Mutating a nanobody against a Treponema RelE/StbE toxin

The starting design was a 125-residue nanobody modelled against a RelE/StbE family addiction module toxin from Treponema, or possibly one domain of it.

Target sequence: MKKYILRYLPLAKQDLDDIITYIQNNLQNPIAAENTLSKIESAILERLDNPEDFAIWNSKKQRPYPYRRINVGNYTVWYVVIDNIMEIRRILYSRRYEENLI

Starting nanobody: QVQLQESGGGLVQPGGSLRLSCAASGFTFGDYHMSWVRQAPGEGREWVSYISRNGAVTYYADSVKGRFTIARDNVKNTLYLLMDSLKSDDTAVYYCARHKERYIATLDFEEIAVWGQGTQVTVSS

Predicted structure:
Amino acid sequence: MKKYILRYLPLAKQDLDDIITYIQNNLQNPIAAENTLSKIESAILERLDNPEDFAIWNSKKQRPYPYRRINVGNYTVWYVVIDNIMEIRRILYSRRYEENLI
Amino acid sequence: QVQLQESGGGLVQPGGSLRLSCAASGFTFGDYHMSWVRQAPGEGREWVSYISRNGAVTYYADSVKGRFTIARDNVKNTLYLLMDSLKSDDTAVYYCARHKERYIATLDFEEIAVWGQGTQVTVSS
């Protein structure tokens, strides 16, 4: 089985931090923030075993690497695979994604 | 001073079991994701297992799934690796590793902030 490195772009790190900080501080719900983080983290780690076995996103925008997604509750995790790297590009609220954000 | 100290390695026969421990000091242990990484003689490093800071999320390499269990005790500031059904291929130095990031589950050696000194596990008949 091919072994993958799991990396995040700086923007994806910021996306996740923004989600968690909003729930923790603005909604004053640290338990929900931790649960959301754990669900997103578990889904990403589960995908890491076979990240290329999932459908590419059919985008009209030309990109160097095809995008794939993971749906986690109300969030979509967008990633690409570059050689042995599963690279997390964005983590966005599912109903508000736009093609130019990714 | 930030330190990770592994213990519990040794010589064991195939099919045997070991429990590795990693005592952490000099930082707030419960704030950090932790991992076990191993390196066999003449080989590169292999990510064995990961556990999130609160213990809720774990990851295991395919080579150890169903045989190894990662655990942490945030009261005792200790990380564990329970190894069952050991094989000769498990012979390696095992390292306790503290991740750099608080929220992000990276599996990238460049994102490890602190390494332990390692403990030798030898599986031999």
């Amino acid at each position: 089985m091919k072994k993958y490195i799991l990396r995040y772009l700086p923007l994806a790190k910021q996306d996740l931090d923004d989600i968690i900080t909003y729930i923790q501080n603005n909604l004053q719900n640290p338990i929900a923030a931790e649960n959301t983080l754990s669900k997103i983290e578990s889904a990403i780690l589960e995908r890491l075993d076979n990240p290329e076995d999932f459908a590419i996103w059919n985008s009209k925008k030309q990109r160097p690497y095809p995008y794939r997604r993971i749906n986690v509750g109300n969030y979509t995790v967008w990633y690409v695979v570059i050689d042995n790297i599963m690279e997390i590009r964005r983590i966005l609220y599912s109903r508000r994604y736009e093609e130019n954000l990714i | 001073q930030v330190q990770l100290q592994e213990s519990g390695g040794g010589l064991v026969q195939p099919g045997g079991s070991l429990r590795l421990s990693c005592a952490a000091s000099g930082f707030t242990f419960g704030d950090y994701h932790m991992s076990w990484v191993r390196q066999a003689p003449g080989e590169g490093r292999e990510w064995v297992s990961y556990i999130s800071r609160n213990g809720a999320v774990t990851y295991y390499a395919d080579s150890v799934k169903g045989r190894f269990t990662i655990a942490r005790d945030n009261v005792k500031n200790t990380l564990y690796l329970l190894m069952d059904s050991l094989k000769s291929d498990d012979t390696a130095v095992y390292y306790c590793a503290r991740h750099k990031e608080r929220y992000i589950a990276t599996l990238d050696f460049e994102e490890i902030a602190v390494w332990g000194q390692g403990t030798q596990v030898t599986v031999s008949s």

Numbering runs sequentially along each chain, without an antibody scheme. The nanobody's CDR2 lay along a target helix, with Tyr50, Val57 and Tyr59 covering the face from the target's Ser38 to Leu48. CDR3 reached a strand, where the binder's Leu107 hydrogen-bonded backbone to backbone with the target's Leu6. Framework residues Glu46 and Lys65 added salt bridges to the target's Lys3 and Asp49. All structures and effects on binding here were computed, and none was tested by experiment.

Each mutant was built on the best design so far, called the parent.

1. Y50D with N54F was inferior to the starting design by the score. Tyr50 had hydrogen-bonded to the target's Glu41 and rested against Glu41 and Leu45, whereas Asp50 made no lasting contact. Phe54 traded a hydrogen bond to the target's Glu34 for packing against Glu34 and Leu37. The nanobody shifted and lost salt bridges to the target's Lys3 and Glu34. A short acid probably suited the neighbourhood of Glu41 poorly, though either mutation could have contributed.

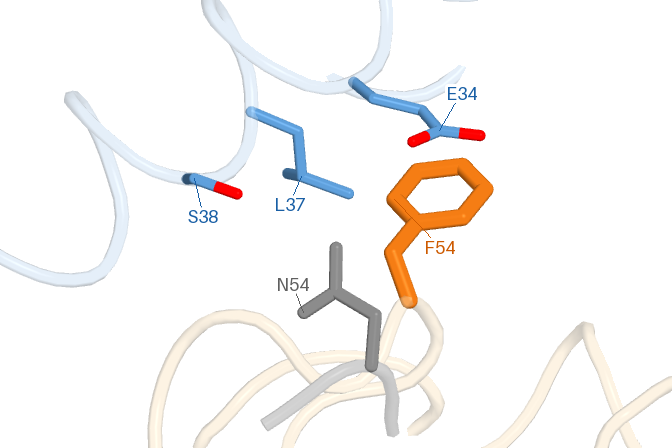
N54F beside target Glu34, Leu37 and Ser38, with the old side chain gray, the new one orange and target residues blue. Each close-up shows one of several predicted models, with close polar atoms joined by dashes; some don't hold up in repeat predictions, and the text doesn't count them.

2. V57I with A105L gave a predicted loss. Val57 had sat against the target's Ser38, Glu41 and Ser42, and the binder's Ala105 against Glu41 and Leu45. The mutant could not be placed reliably, so crowding of the helix by the larger side chains was only a possibility.

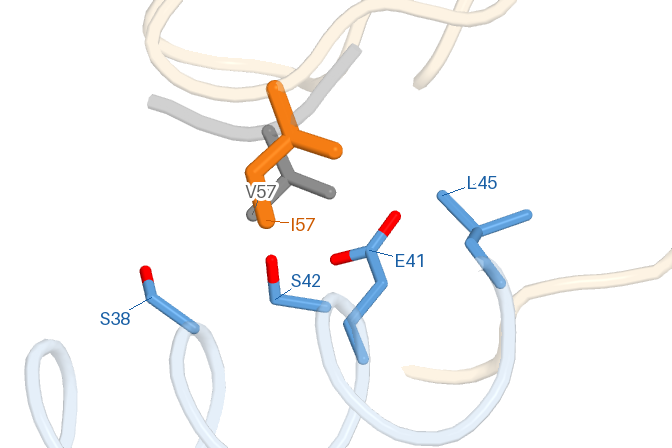
V57I beside target Ser38, Glu41, Ser42 and Leu45.

3. H99I with A105P was superior by the score and became the parent. Position 99 had no stable contact before or after. Pro105 kept alanine's contact with the target's Glu41, left Leu45, and met Tyr8 through packing and a backbone hydrogen bond. The binder's His33 gained a hydrogen bond to Glu41 and its Tyr103 reached the target's Asp17 and Ile20, while losses included the salt bridge from Glu101 to the target's Lys13. Proline restricts backbone rotation and may have held CDR3 in a suitable shape, but its effect was not separated from that of H99I.

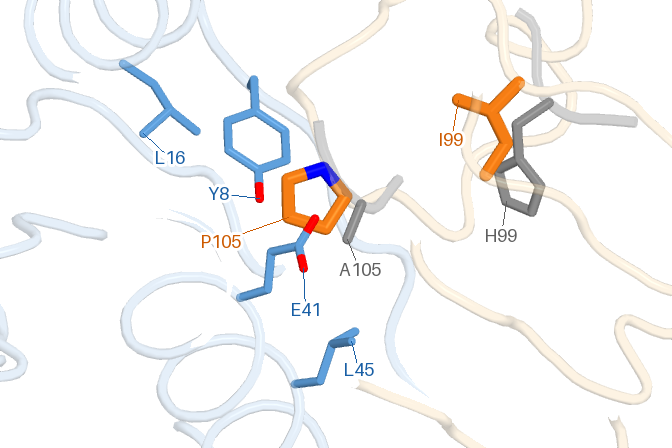
A105P and H99I with target Tyr8, Leu16, Glu41 and Leu45.

4. A predicted gain followed R102K with Y103F, and both were carried forward. Neither residue at 102 engaged the target steadily, and Phe103 touched the target's Asp17, Ile20 and Leu37 just as tyrosine had. Dropping a hydroxyl may have suited this partly hydrophobic patch, but the unchanged contacts did not explain the gain.

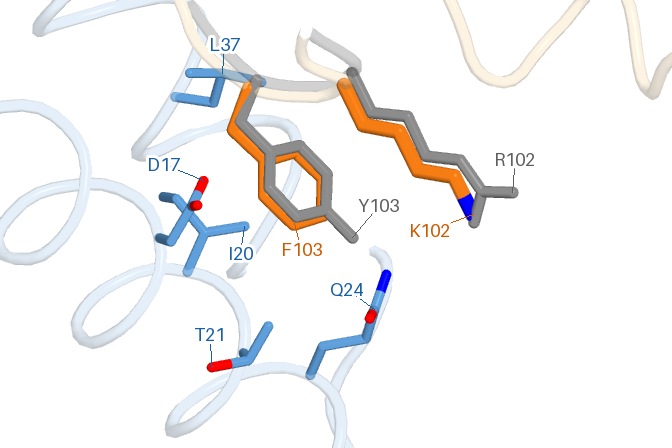
Y103F and R102K with target Asp17, Ile20 and Leu37.

5. V57Y with T106N was far inferior by the score. In the parent, Thr106 hydrogen-bonded to the backbone of the target's Leu6 and leaned on Tyr8. No dependable pose emerged for the mutant. Tyrosine may have fitted poorly in valine's place on the helix, or asparagine may have failed to reproduce threonine's geometry.

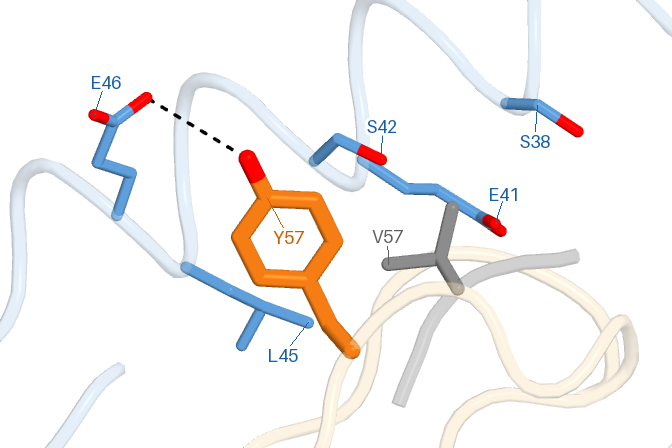
V57Y beside target Ser38, Glu41, Ser42 and Leu45.

6. Pairing V57I with Y59W brought a large predicted loss. The parent's Tyr59 lay over the target's Leu45 and Leu48 and hydrogen-bonded to Asp49. Tryptophan is larger and lacks the hydroxyl, which could have disturbed that arrangement, but the mutant's placement was too uncertain to read contacts at either position.

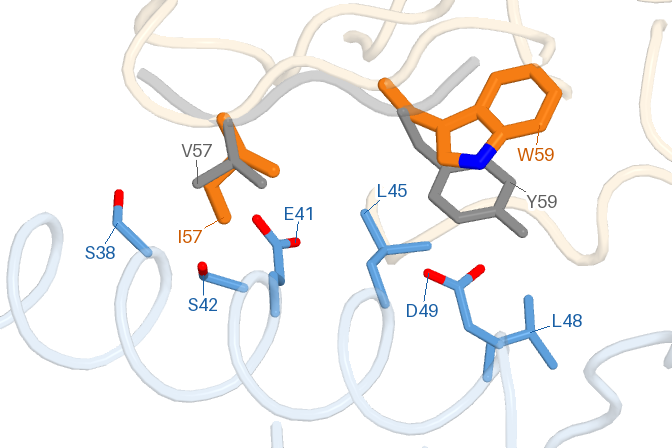
V57I and Y59W with target Ser38, Glu41, Ser42, Leu45, Leu48 and Asp49.

7. The mutant carrying T106M and D108L was far inferior by the score. Met106 touched the target's Tyr8 and Lys13 but lost threonine's hydrogen bond to the Leu6 backbone. Leu108 stayed against the target's Ile5 but gave up aspartate's salt bridge to Arg7, and the framework's bridge to Lys3 also disappeared. Hydrophobic contact apparently could not replace the polar pairings along this strand.

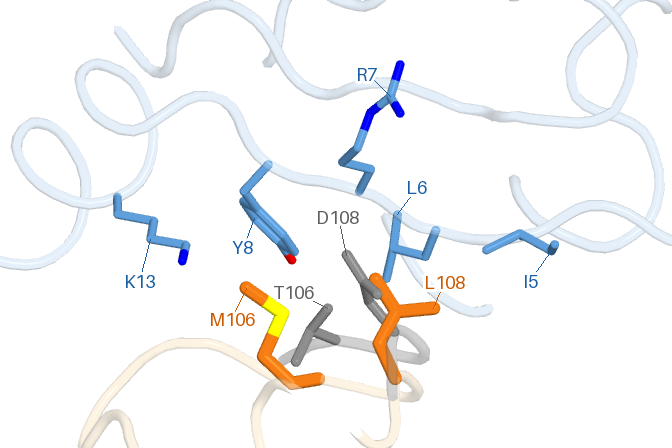
T106M and D108L with target Ile5, Leu6, Arg7, Tyr8 and Lys13.

8. E101D with P105A produced a large predicted loss. Glu101 had been near the target's like-charged Asp17, and the shorter Asp101 avoided that encounter. Ala105 kept the backbone hydrogen bond to the target's Tyr8 and the contact with Glu41, but no longer packed against Tyr8. The binder's Thr106 also came off Tyr8, and its Ile104 off the target's Leu16. Looser CDR3 packing may have outweighed any relief from repulsion.

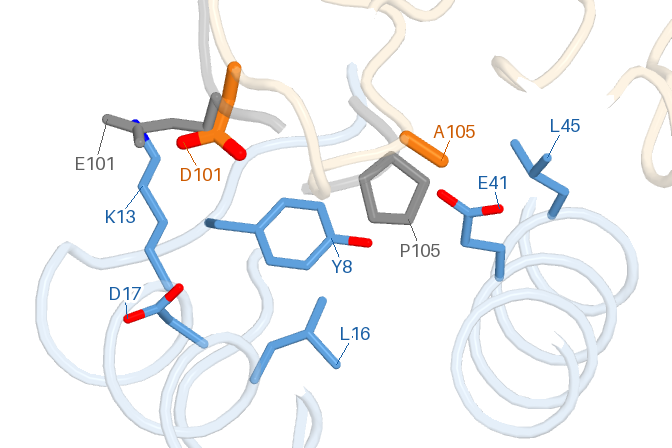
P105A and E101D with target Tyr8, Leu16, Asp17 and Glu41.

9. P105L with A113G proved far inferior by the score. Leu105 retained the backbone hydrogen bond to the target's Tyr8 and touched Leu6, Glu41 and Leu45, but lacked proline's packing against Tyr8. The binder's Tyr59 lost its hydrogen bond to the target's Asp49. Position 113 had no regular contact in either form. Removing proline and adding glycine both free a backbone, so the loop may have become too flexible.

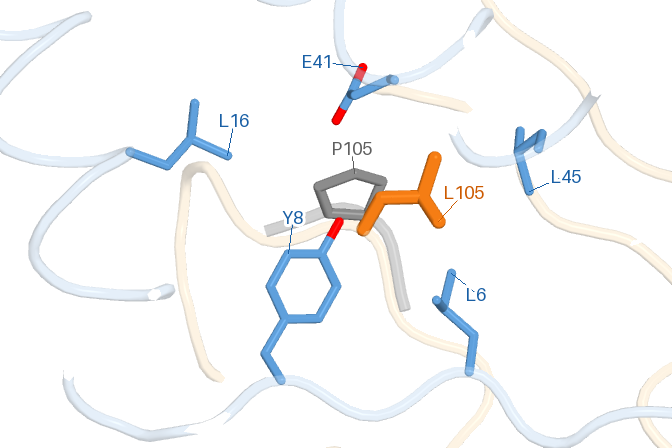
P105L among target Leu6, Tyr8, Leu16, Glu41 and Leu45.

10. For N54T with P105S, the predicted loss was large. Thr54 settled against the target's Glu34, which asparagine had only grazed. Ser105 kept the backbone bond to the target's Tyr8 and added a hydrogen bond to Glu41, yet packing against Tyr8 vanished, as did Ile104's contact with the target's Leu16. A new hydrogen bond need not help, since polar groups must give up water to form it.

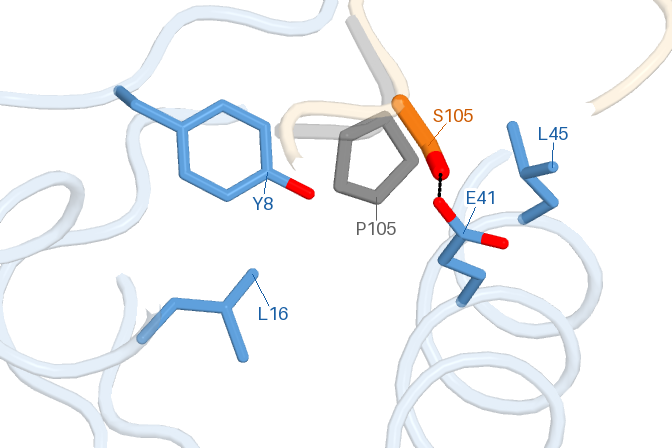
P105S among target Tyr8, Leu16, Glu41 and Leu45.

11. V57N with L107H was far inferior to the parent by the score. Asn57 hydrogen-bonded to the backbone of the target's Ser38 and still touched Glu41, though no longer Ser42. Leu107 had paired with the backbone of the target's Leu6 and nestled against Leu6 and Leu48, whereas His107 merely brushed Leu48. The binder's His33 also lost its bond to Glu41. The more polar histidine plausibly fitted badly among the leucines and loosened the hold on the strand.

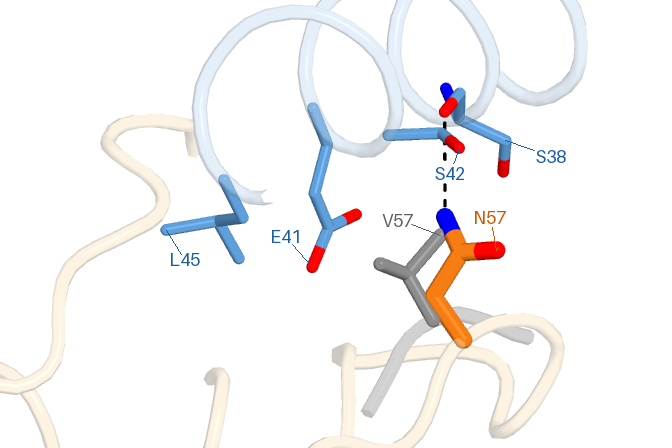
V57N beside target Ser38, Glu41, Ser42 and Leu45.

12. Combining G55S and V57I led to a large predicted loss. Position 55 made no persistent contact either way. Ile57 kept the target's Glu41 and Ser42 but lost Ser38, and the binder's His33 no longer bonded to Glu41. Every mutant containing V57I had fared worse, suggesting little spare room there, although replacing glycine could also have strained CDR2.

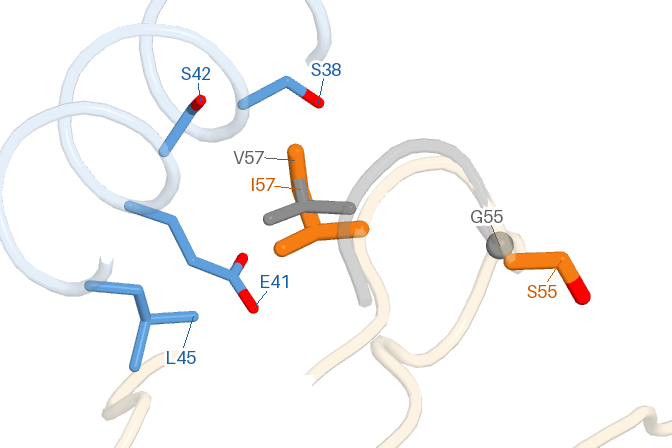
V57I and G55S with target Ser38, Glu41, Ser42 and Leu45.

13. V57S with T106W came out far inferior by the score. Without a trustworthy pose, the new contacts were unknown. Serine offers less surface to the helix than valine, while tryptophan is bulky and lacks threonine's hydroxyl for bonding to the target's Leu6, so either could have mattered.

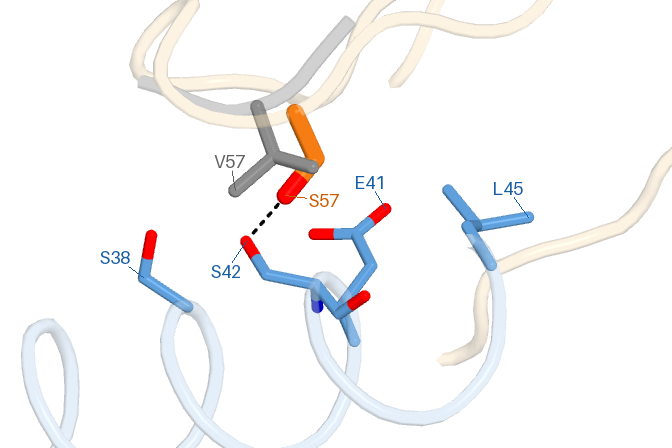
V57S beside target Ser38, Glu41, Ser42 and Leu45.

14. R53S with N54Y resulted in a large predicted loss. Arg53 had formed a salt bridge with the target's Glu34, and Ser53 found no steady partner. Tyr54 pressed against Glu34 where asparagine had scarcely reached, while the binder's Phe103 came away from the target's Asp17. An aromatic ring was probably a poor substitute for a positive charge beside Glu34.

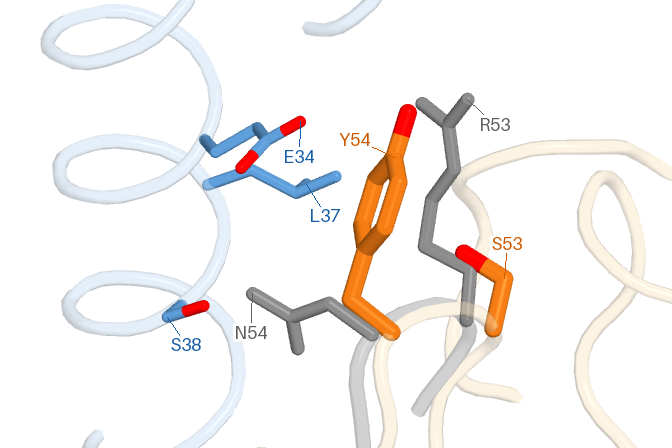
N54Y and R53S with target Glu34, Leu37 and Ser38.

15. With Y59L and I104W, the mutant was far inferior by the score. The parent's Ile104 fitted among the target's Tyr8, Lys13 and Leu16, where tryptophan may have been too large. Leucine at 59 could not supply tyrosine's side-chain hydrogen bond to the target's Asp49. The modelled complex was too uncertain to confirm either explanation.

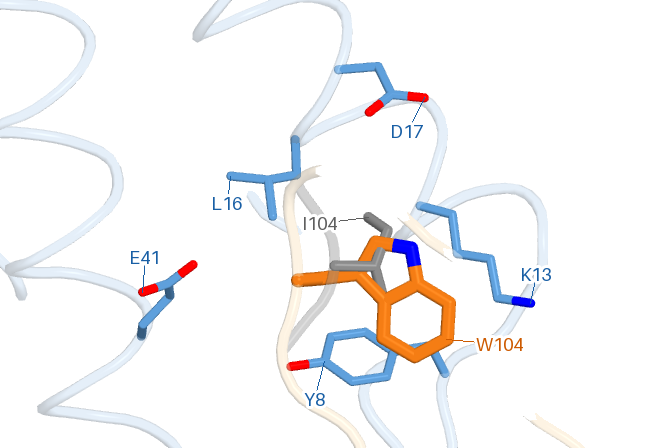
I104W among target Tyr8, Lys13, Leu16, Asp17 and Glu41.

16. D31E with P105A gave a large predicted loss. Position 31 held no stable contact with either acid. Ala105 touched the target's Glu41 and Leu45 but lost both the packing and the hydrogen bond with Tyr8, and the binder's Ile104 left the target's Leu16. Alanine had thus fared badly with different partner mutations, which pointed toward proline's importance without isolating it.

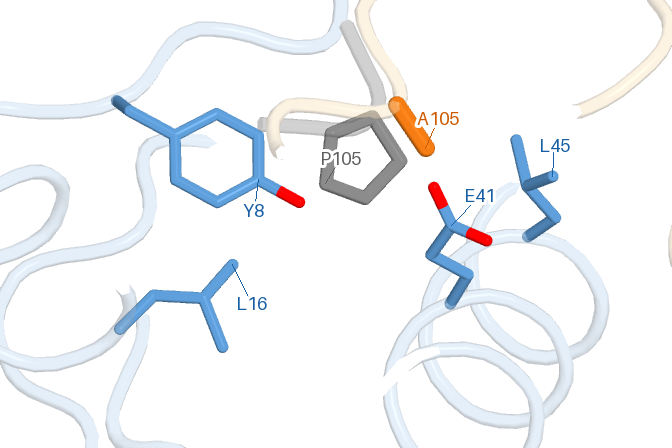
P105A among target Tyr8, Leu16, Glu41 and Leu45.

The best design overall was mutant 4, carrying H99I, R102K, Y103F and A105P. It was far superior to the start by the score, and its interface was predicted with confidence.

Final nanobody: QVQLQESGGGLVQPGGSLRLSCAASGFTFGDYHMSWVRQAPGEGREWVSYISRNGAVTYYADSVKGRFTIARDNVKNTLYLLMDSLKSDDTAVYYCARIKEKFIPTLDFEEIAVWGQGTQVTVSS

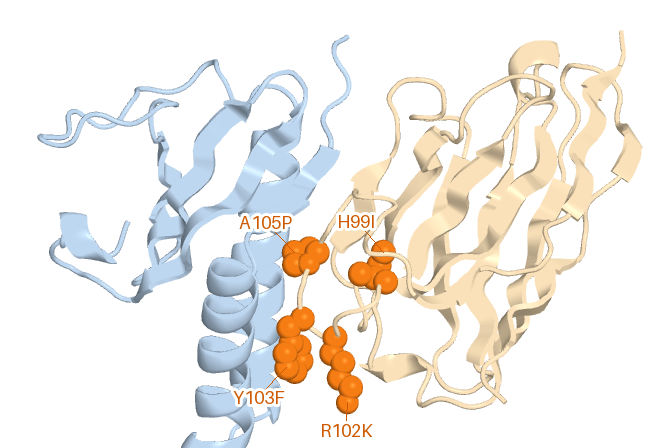
The whole final complex, with the target pale blue, the binder pale orange and side chains that differ from the start as orange spheres.

The predictions favored a CDR3 fitted closely around the target's Leu6 and Tyr8. That meant proline at 105, a small hydrogen-bonding threonine at 106, and a hydrophobic leucine at 107 with its backbone paired to the strand. On either side, Phe103 covered the target's Ile20 and Leu37, Ile104 reached its Leu16, and the acidic Asp108 and Glu111 paired with its Arg7 and Lys13.

Along the helix, the favored design had His33 and Tyr50 hydrogen-bonding to the target's Glu41, a positive Arg53 facing its Glu34, a compact Val57, and Tyr59 spanning its Leu45, Leu48 and Asp49. The predictions argued against replacing Pro105 or Val57, putting tryptophan at 59, 104 or 106, and trading salt bridges or bonds to the target's backbone for packing alone. Because mutations always came in pairs, each single-position preference remains an inference.